The target is the ribonuclease P protein component from Spirochaetales.

Target sequence: MKGKGDYSFPRQERLKGRDEIREVFNRRKAVSCAGAKLLTLKNGLDHNRVAFTFSRKFGCAVERNRARRQGREAYRHLRGELKTGFDLVLLVYPGKDDFASRMQQLTELFRRAGLFEGPRIQEHS

Starting minibinder sequence: HLTEEERIQEVRRISHDLAIEHMKDEPNSDYILRVMGGISELIDELRPELSSEEGILKFVDEVFKVFKNEKLKKELRRDLLKLVQ

All structures and outcomes described here are computed predictions, not experimental measurements.

Trial 1. Do the binder replacements L33->M, D44->T and E75->D hurt predicted binding?

Prediction: Yes, badly, and the starting design remains the running best. In that design, binder L33 nestles among target I21, A51, T53 and V89, D44 forms a salt bridge with target K37, and E75 grazes target R22. The variant cannot be placed reliably on the target, and no single replacement can be blamed.

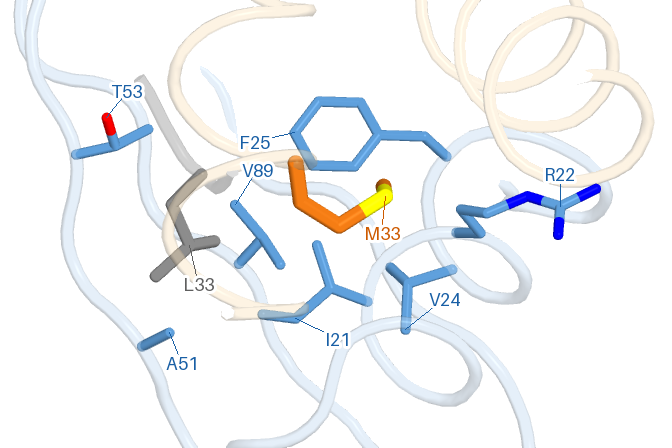
L33->M is overlaid on the earlier pose near target I21, A51, T53 and V89, with the old side chain gray, the new one orange and target residues blue. The close-ups each come from a single predicted structure, whose polar contacts are dashed; some don't hold up in repeat predictions, and the text doesn't count them.

Trial 2. Could D44->N alone boost the binder's predicted affinity?

Prediction: No, it likely reduces binding sharply. Asparagine is about the size of aspartate but lacks the charge that pairs with target K37, and no dependable complex emerges. This suggests that the salt bridge matters.

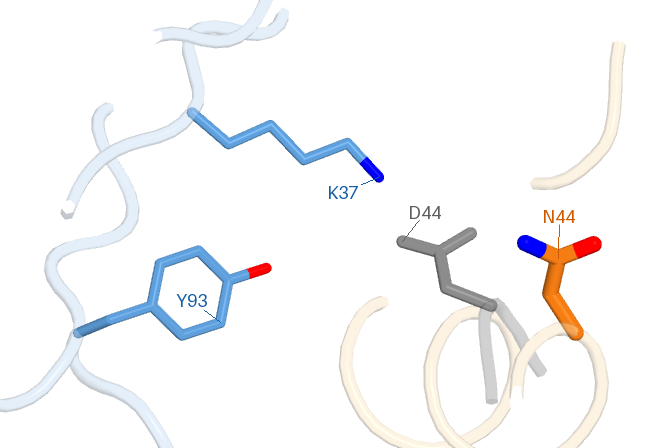
D44->N is overlaid on the earlier pose beside target K37 and Y93.

Trial 3. Is modelled binding impaired by G38->N?

Prediction: Not at all; it is enhanced, and this variant becomes the running best. In the binder's second helix, G38 only brushes target R56, whereas asparagine rests against it. Binder E41 also gains a salt bridge with R56, although binder H22 loses contact with target R22. Fuller engagement of R56 plausibly explains the gain.

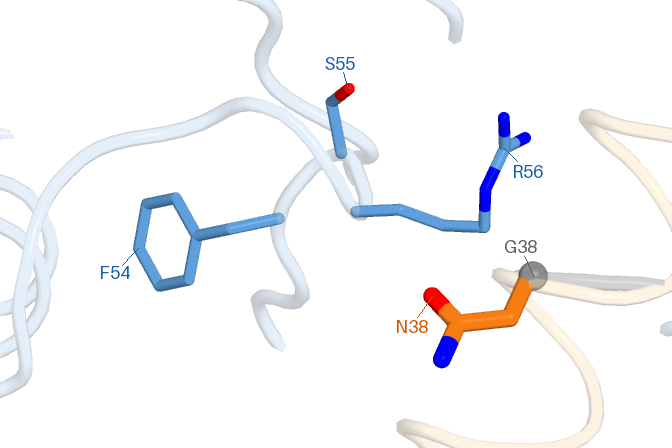
G38->N is shown with target F54, S55 and R56.

Trial 4. Would H22->W, L42->E and L83->D likely compromise the binder's modelled hold?

Prediction: Yes, severely. In the running best, binder H22 makes a backbone hydrogen bond to target R18, while L42 and L83 lie against target R56 and F25, respectively. The variant has no trustworthy placement. Added bulk or acids in place of leucines could be responsible, but the effects are not separated.

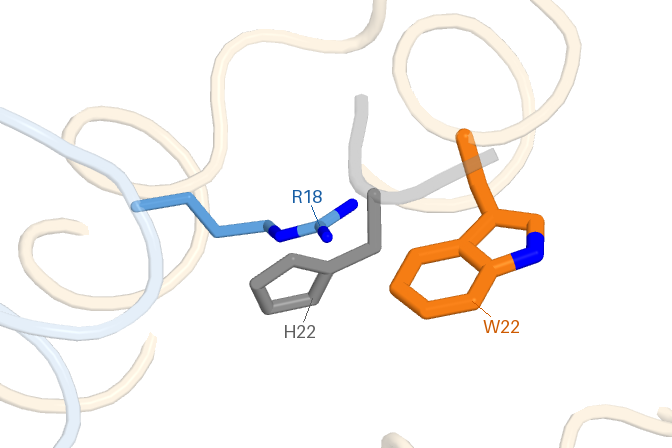
H22->W is overlaid on the earlier pose beside target R18.

Trial 5. Would swapping the running best for the variant with E45->D, E75->N and L83->R improve predicted binding?

Prediction: No, it is a large setback. Beforehand, binder E45 forms salt bridges with target R56 and K57, E75 pairs with target R22, and L83 touches target F25. Afterward, the binding arrangement is uncertain. Shortening one acid, removing another and adding an arginine may all suit this positively charged surface poorly.

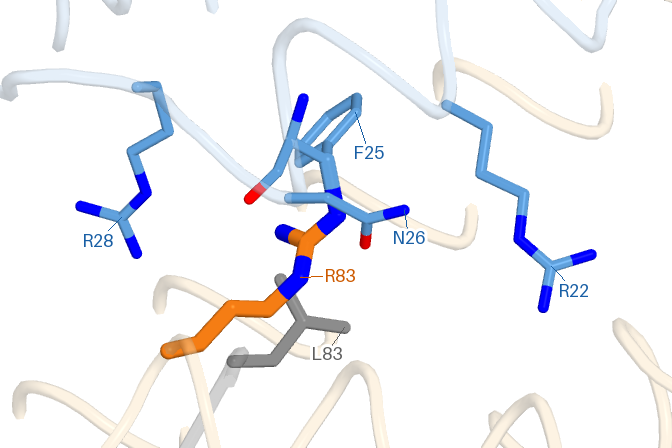
L83->R is shown with target R22, F25, N26 and R28.

Trial 6. Does G37->W hurt predicted binding?

Prediction: Yes, greatly. Binder G37, in the second helix, lies just within reach of target F25 and L91, and with tryptophan there the complex cannot be modelled with confidence. The helix probably passes too close to the target to accommodate a large ring.

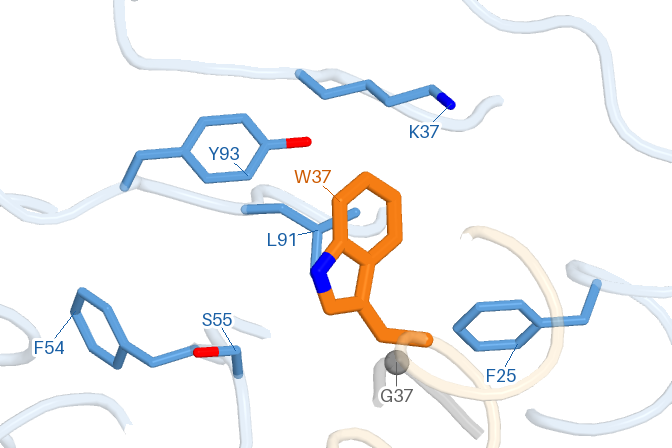
G37->W is shown with target F25, K37, L91 and Y93.

Trial 7. Could N38->W boost the computed affinity?

Prediction: No, binding likely falls steeply. Binder N38 leans on target R56, but the variant finds no convincing fit. Although tryptophan can stack against arginine, it may be too bulky at a position that accepts glycine and asparagine.

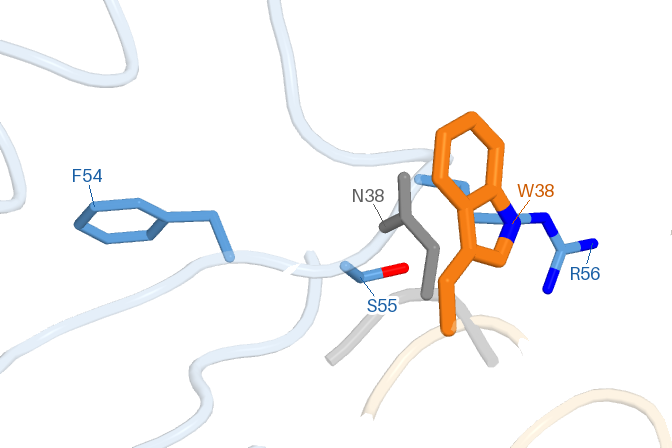
N38->W is overlaid on the earlier pose near target F54, S55 and R56.

Trial 8. Is predicted binding impaired by L42->Y?

Prediction: No, it stays about level, and the running best keeps L42. Tyrosine preserves this second-helix position's contact with target R56 and adds a hydrogen bond to it. The new bond brings no clear benefit, perhaps because it merely replaces bonds to water.

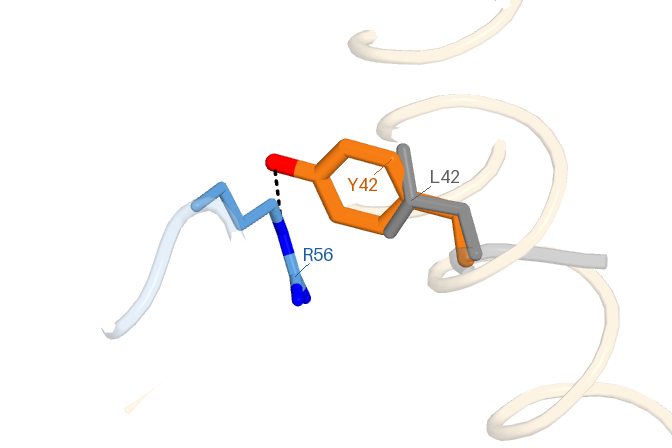
L42->Y is shown with target R56.

Trial 9. Would L42->E alone likely compromise the modelled hold?

Prediction: Yes, the hold is expected to weaken. Glutamate could in principle pair with target R56, yet the variant settles into no reliable position. Since leucine and tyrosine perform alike here, binder position 42 may need a broad, uncharged surface against the arginine.

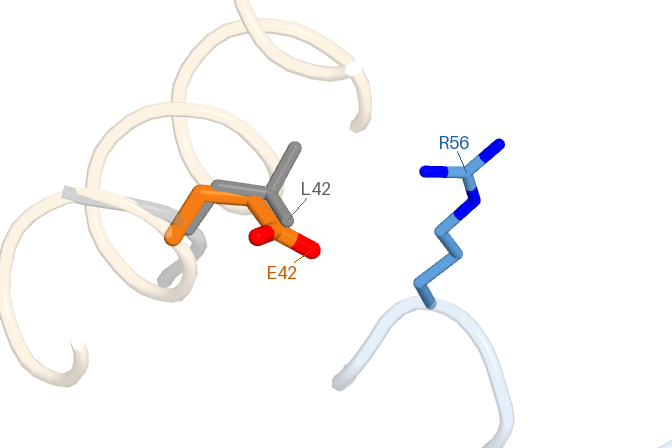
L42->E is shown with target R56.

Trial 10. Would swapping the running best for the E45->Y variant improve predicted binding?

Prediction: No, it is a setback. Binder E45's salt bridges with target R56 and K57 vanish, and tyrosine finds no lasting partner. Binder E41 also loses its salt bridge with R56. Binder H22 regains contact with target R22, and binder N38 hydrogen-bonds to the R56 backbone, but these apparently cannot make up for the lost charge pairing.

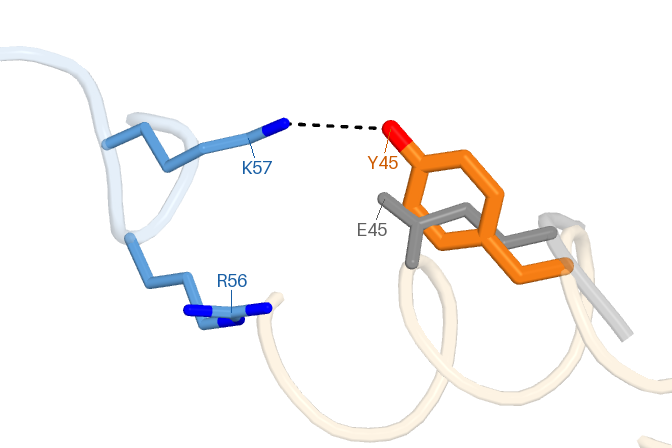
E45->Y is shown with target R56 and K57.

Trial 11. Do H16->F, M36->L and N38->G hurt predicted binding?

Prediction: No, they help greatly, and all three enter the running best. In the binder's first helix, H16 has no stable contact, whereas F16 lies against target F25 and N26. In the second helix, M36 touches target R22 and F25, whereas L36 touches I21 and F25. The restored G38 only skims target R56.

The binder also shifts. Its Q9 hydrogen-bonds to the backbone of target N26 and its R12 meets target R28, while its H22 and P27 leave target R18. Better nonpolar coverage of target I21 and F25 is a plausible cause of the gain, though no replacement can be credited alone.

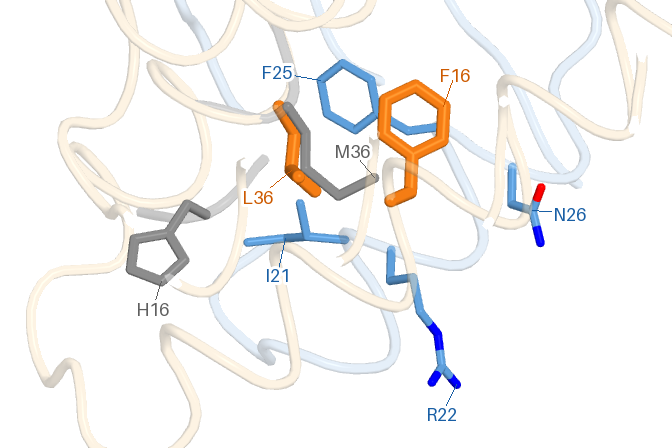
M36->L and H16->F are shown with target I21, R22, F25 and N26.

Trial 12. Could R12->D, I20->L and D30->P boost the predicted affinity?

Prediction: No, they likely reduce it by a wide margin. Binder D12 turns a like-charge encounter with target R28 into a salt bridge, and L20 keeps I20's contacts with target R18 and R22 while adding a backbone hydrogen bond to R18. However, binder position 30 loses its faint contact with target R68, and Q9 loses its bond to target N26. The contacts hardly explain so large a drop; proline may disturb the second helix.

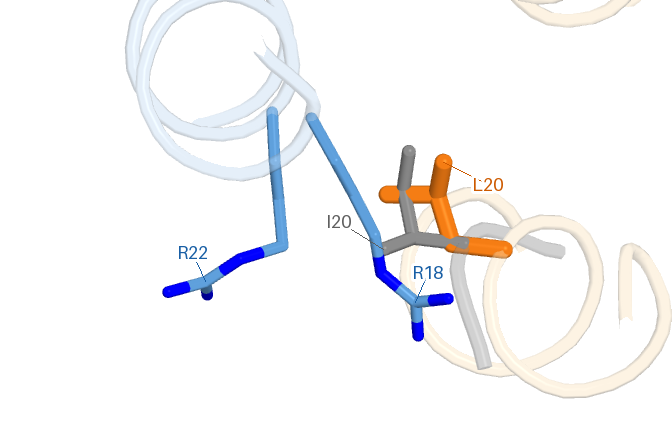
I20->L is shown with target R18 and R22.

Trial 13. Is modelled binding impaired by F16->G, I20->Y and S29->K?

Prediction: Yes, heavily. In the running best, binder F16 covers target F25 and N26, I20 meets target R18 and R22, and S29 adjoins target K16. The variant yields no credible complex. Losing the F16 ring, crowding position 20 and setting lysine beside lysine could each contribute.

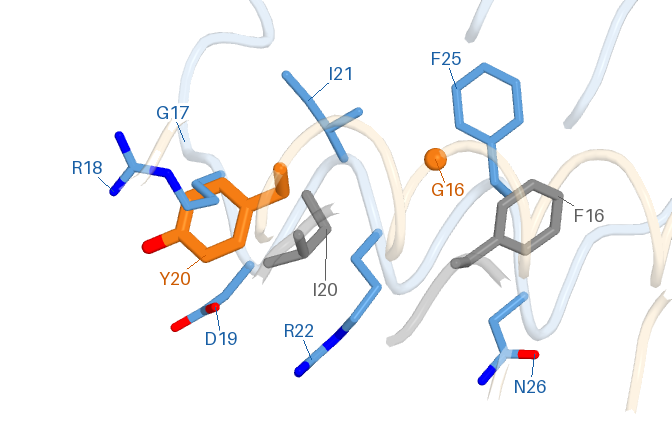
I20->Y and F16->G are overlaid on the earlier pose near target R18, R22, F25 and N26.

Trial 14. Would D17->E, D30->E and E41->Y likely compromise the predicted hold?

Prediction: Yes, drastically. Binder D17 pairs with target R22, while D30 scarcely reaches target R68. Binder E41 hydrogen-bonds to target S55 and the R56 backbone, forms a salt bridge with R56 and touches L91. The variant's placement is unresolved. Tyrosine is unlikely to reproduce that network, but the two lengthened acids may share the blame.

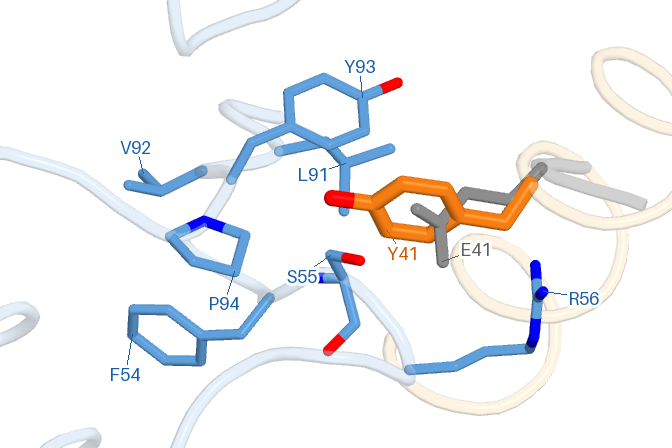
E41->Y is overlaid on the earlier pose near target S55, R56, L91 and Y93.

Trial 15. Would swapping the running best for the variant with Q9->D, K24->H and E45->P improve computed binding?

Prediction: No, it is a step back. In the binder's loop, H24 keeps K24's backbone hydrogen bond to target R18. However, D9 lacks Q9's bond to the backbone of target N26, and P45 lacks E45's salt bridge with target R56. Either loss could matter, as could a proline within the second helix.

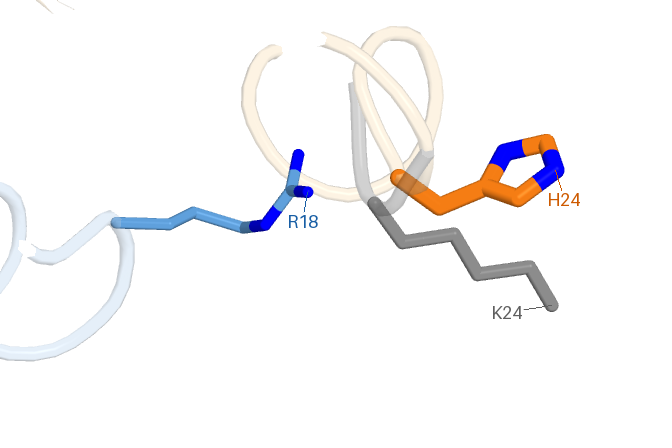
K24->H is shown with target R18.

Trial 16. Does R34->W hurt predicted binding?

Prediction: Yes, very much. Binder R34 makes a backbone hydrogen bond to target T53 and lies against target R64 despite their like charges. Tryptophan instead meets target I21, F25, A51, F52 and T53 as the binder shifts, and binder R12 and I20 no longer rest against target R28 and R18, respectively. The ring seems to gain its contacts at the expense of the overall fit.

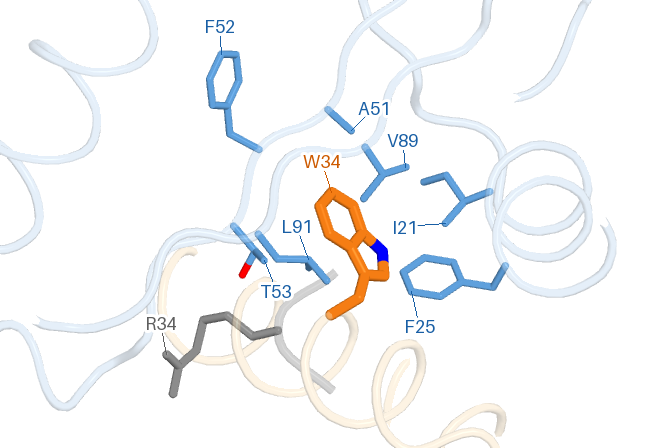
R34->W is shown with target I21, F25, A51, F52 and T53.

Trial 17. Could L33->F boost the modelled affinity?

Prediction: No, binding is likely much weaker. Phenylalanine retains leucine's contacts with target I21, A51, T53 and V89 and also reaches target L15 and F25, while binder I32 loses contact with target R18. The contacts alone do not account for the decline, but the ring may overfill a site that suits leucine.

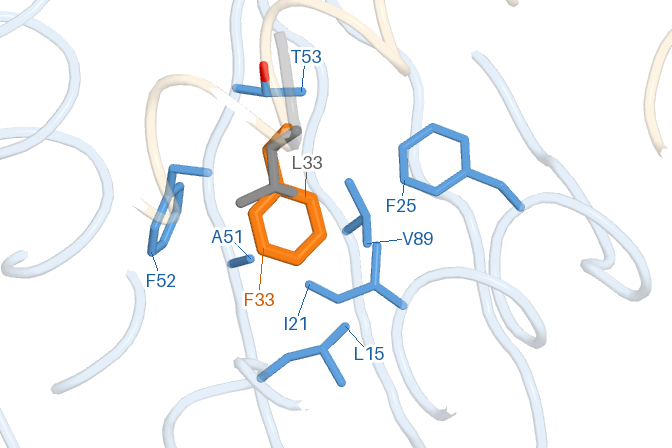
L33->F is shown with target L15, I21, F25, A51, T53 and V89.

Trial 18. Is predicted binding impaired by G37->F?

Prediction: Yes, strongly. Binder G37 only grazes target F25, whereas phenylalanine presses against target T53, F54, S55, L91 and Y93. Meanwhile, binder Q9 and F16 lose their interactions with target N26, and R12 no longer rests on target R28. Together with the tryptophan in trial 6, this suggests that bulk here pries other parts of the interface apart.

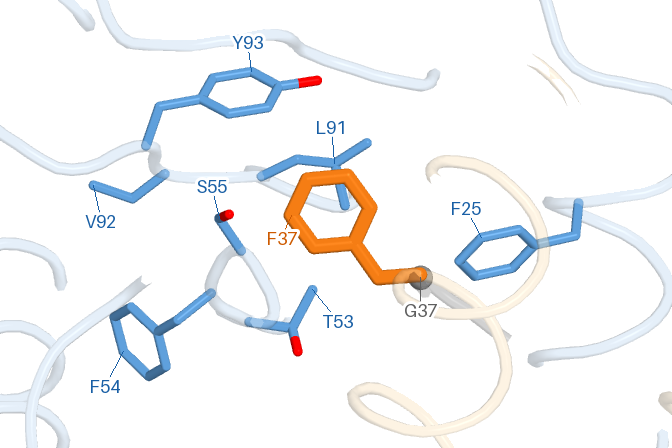
G37->F is shown with target T53, F54, S55, L91 and Y93.

The overall best design comes from trial 11 and is predicted to bind far better than the starting design. It differs from the start only by H16->F and M36->L, since position 38 returns to glycine.

Final sequence: HLTEEERIQEVRRISFDLAIEHMKDEPNSDYILRVLGGISELIDELRPELSSEEGILKFVDEVFKVFKNEKLKKELRRDLLKLVQ

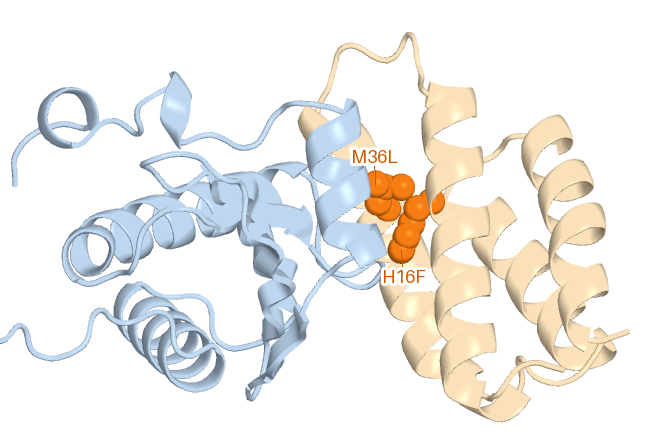
The whole final complex shows the target in pale blue and the binder in pale orange, with the side chains from H16->F and M36->L as orange spheres.

The predictions favor a binder that sets well-fitted nonpolar side chains against the target's hydrophobic patch: L33 among target I21, A51, T53 and V89, with F16 and L36 together around target F25. Around that patch, they favor acids facing the target's basic residues: binder D44 at target K37, and E41 and E45 at target R56. Binder D17 also pairs with target R22, though it is never tested alone. Binder position 42 accepts leucine or tyrosine, position 37 does best as glycine, and position 38 accommodates glycine or asparagine.

The predictions disfavor aromatic bulk at binder positions 33, 34, 37 and 38, loss of the acid at 44 or 45, and glutamate at 42. Extra local contacts are not expected to help when they come at the cost of the fit elsewhere.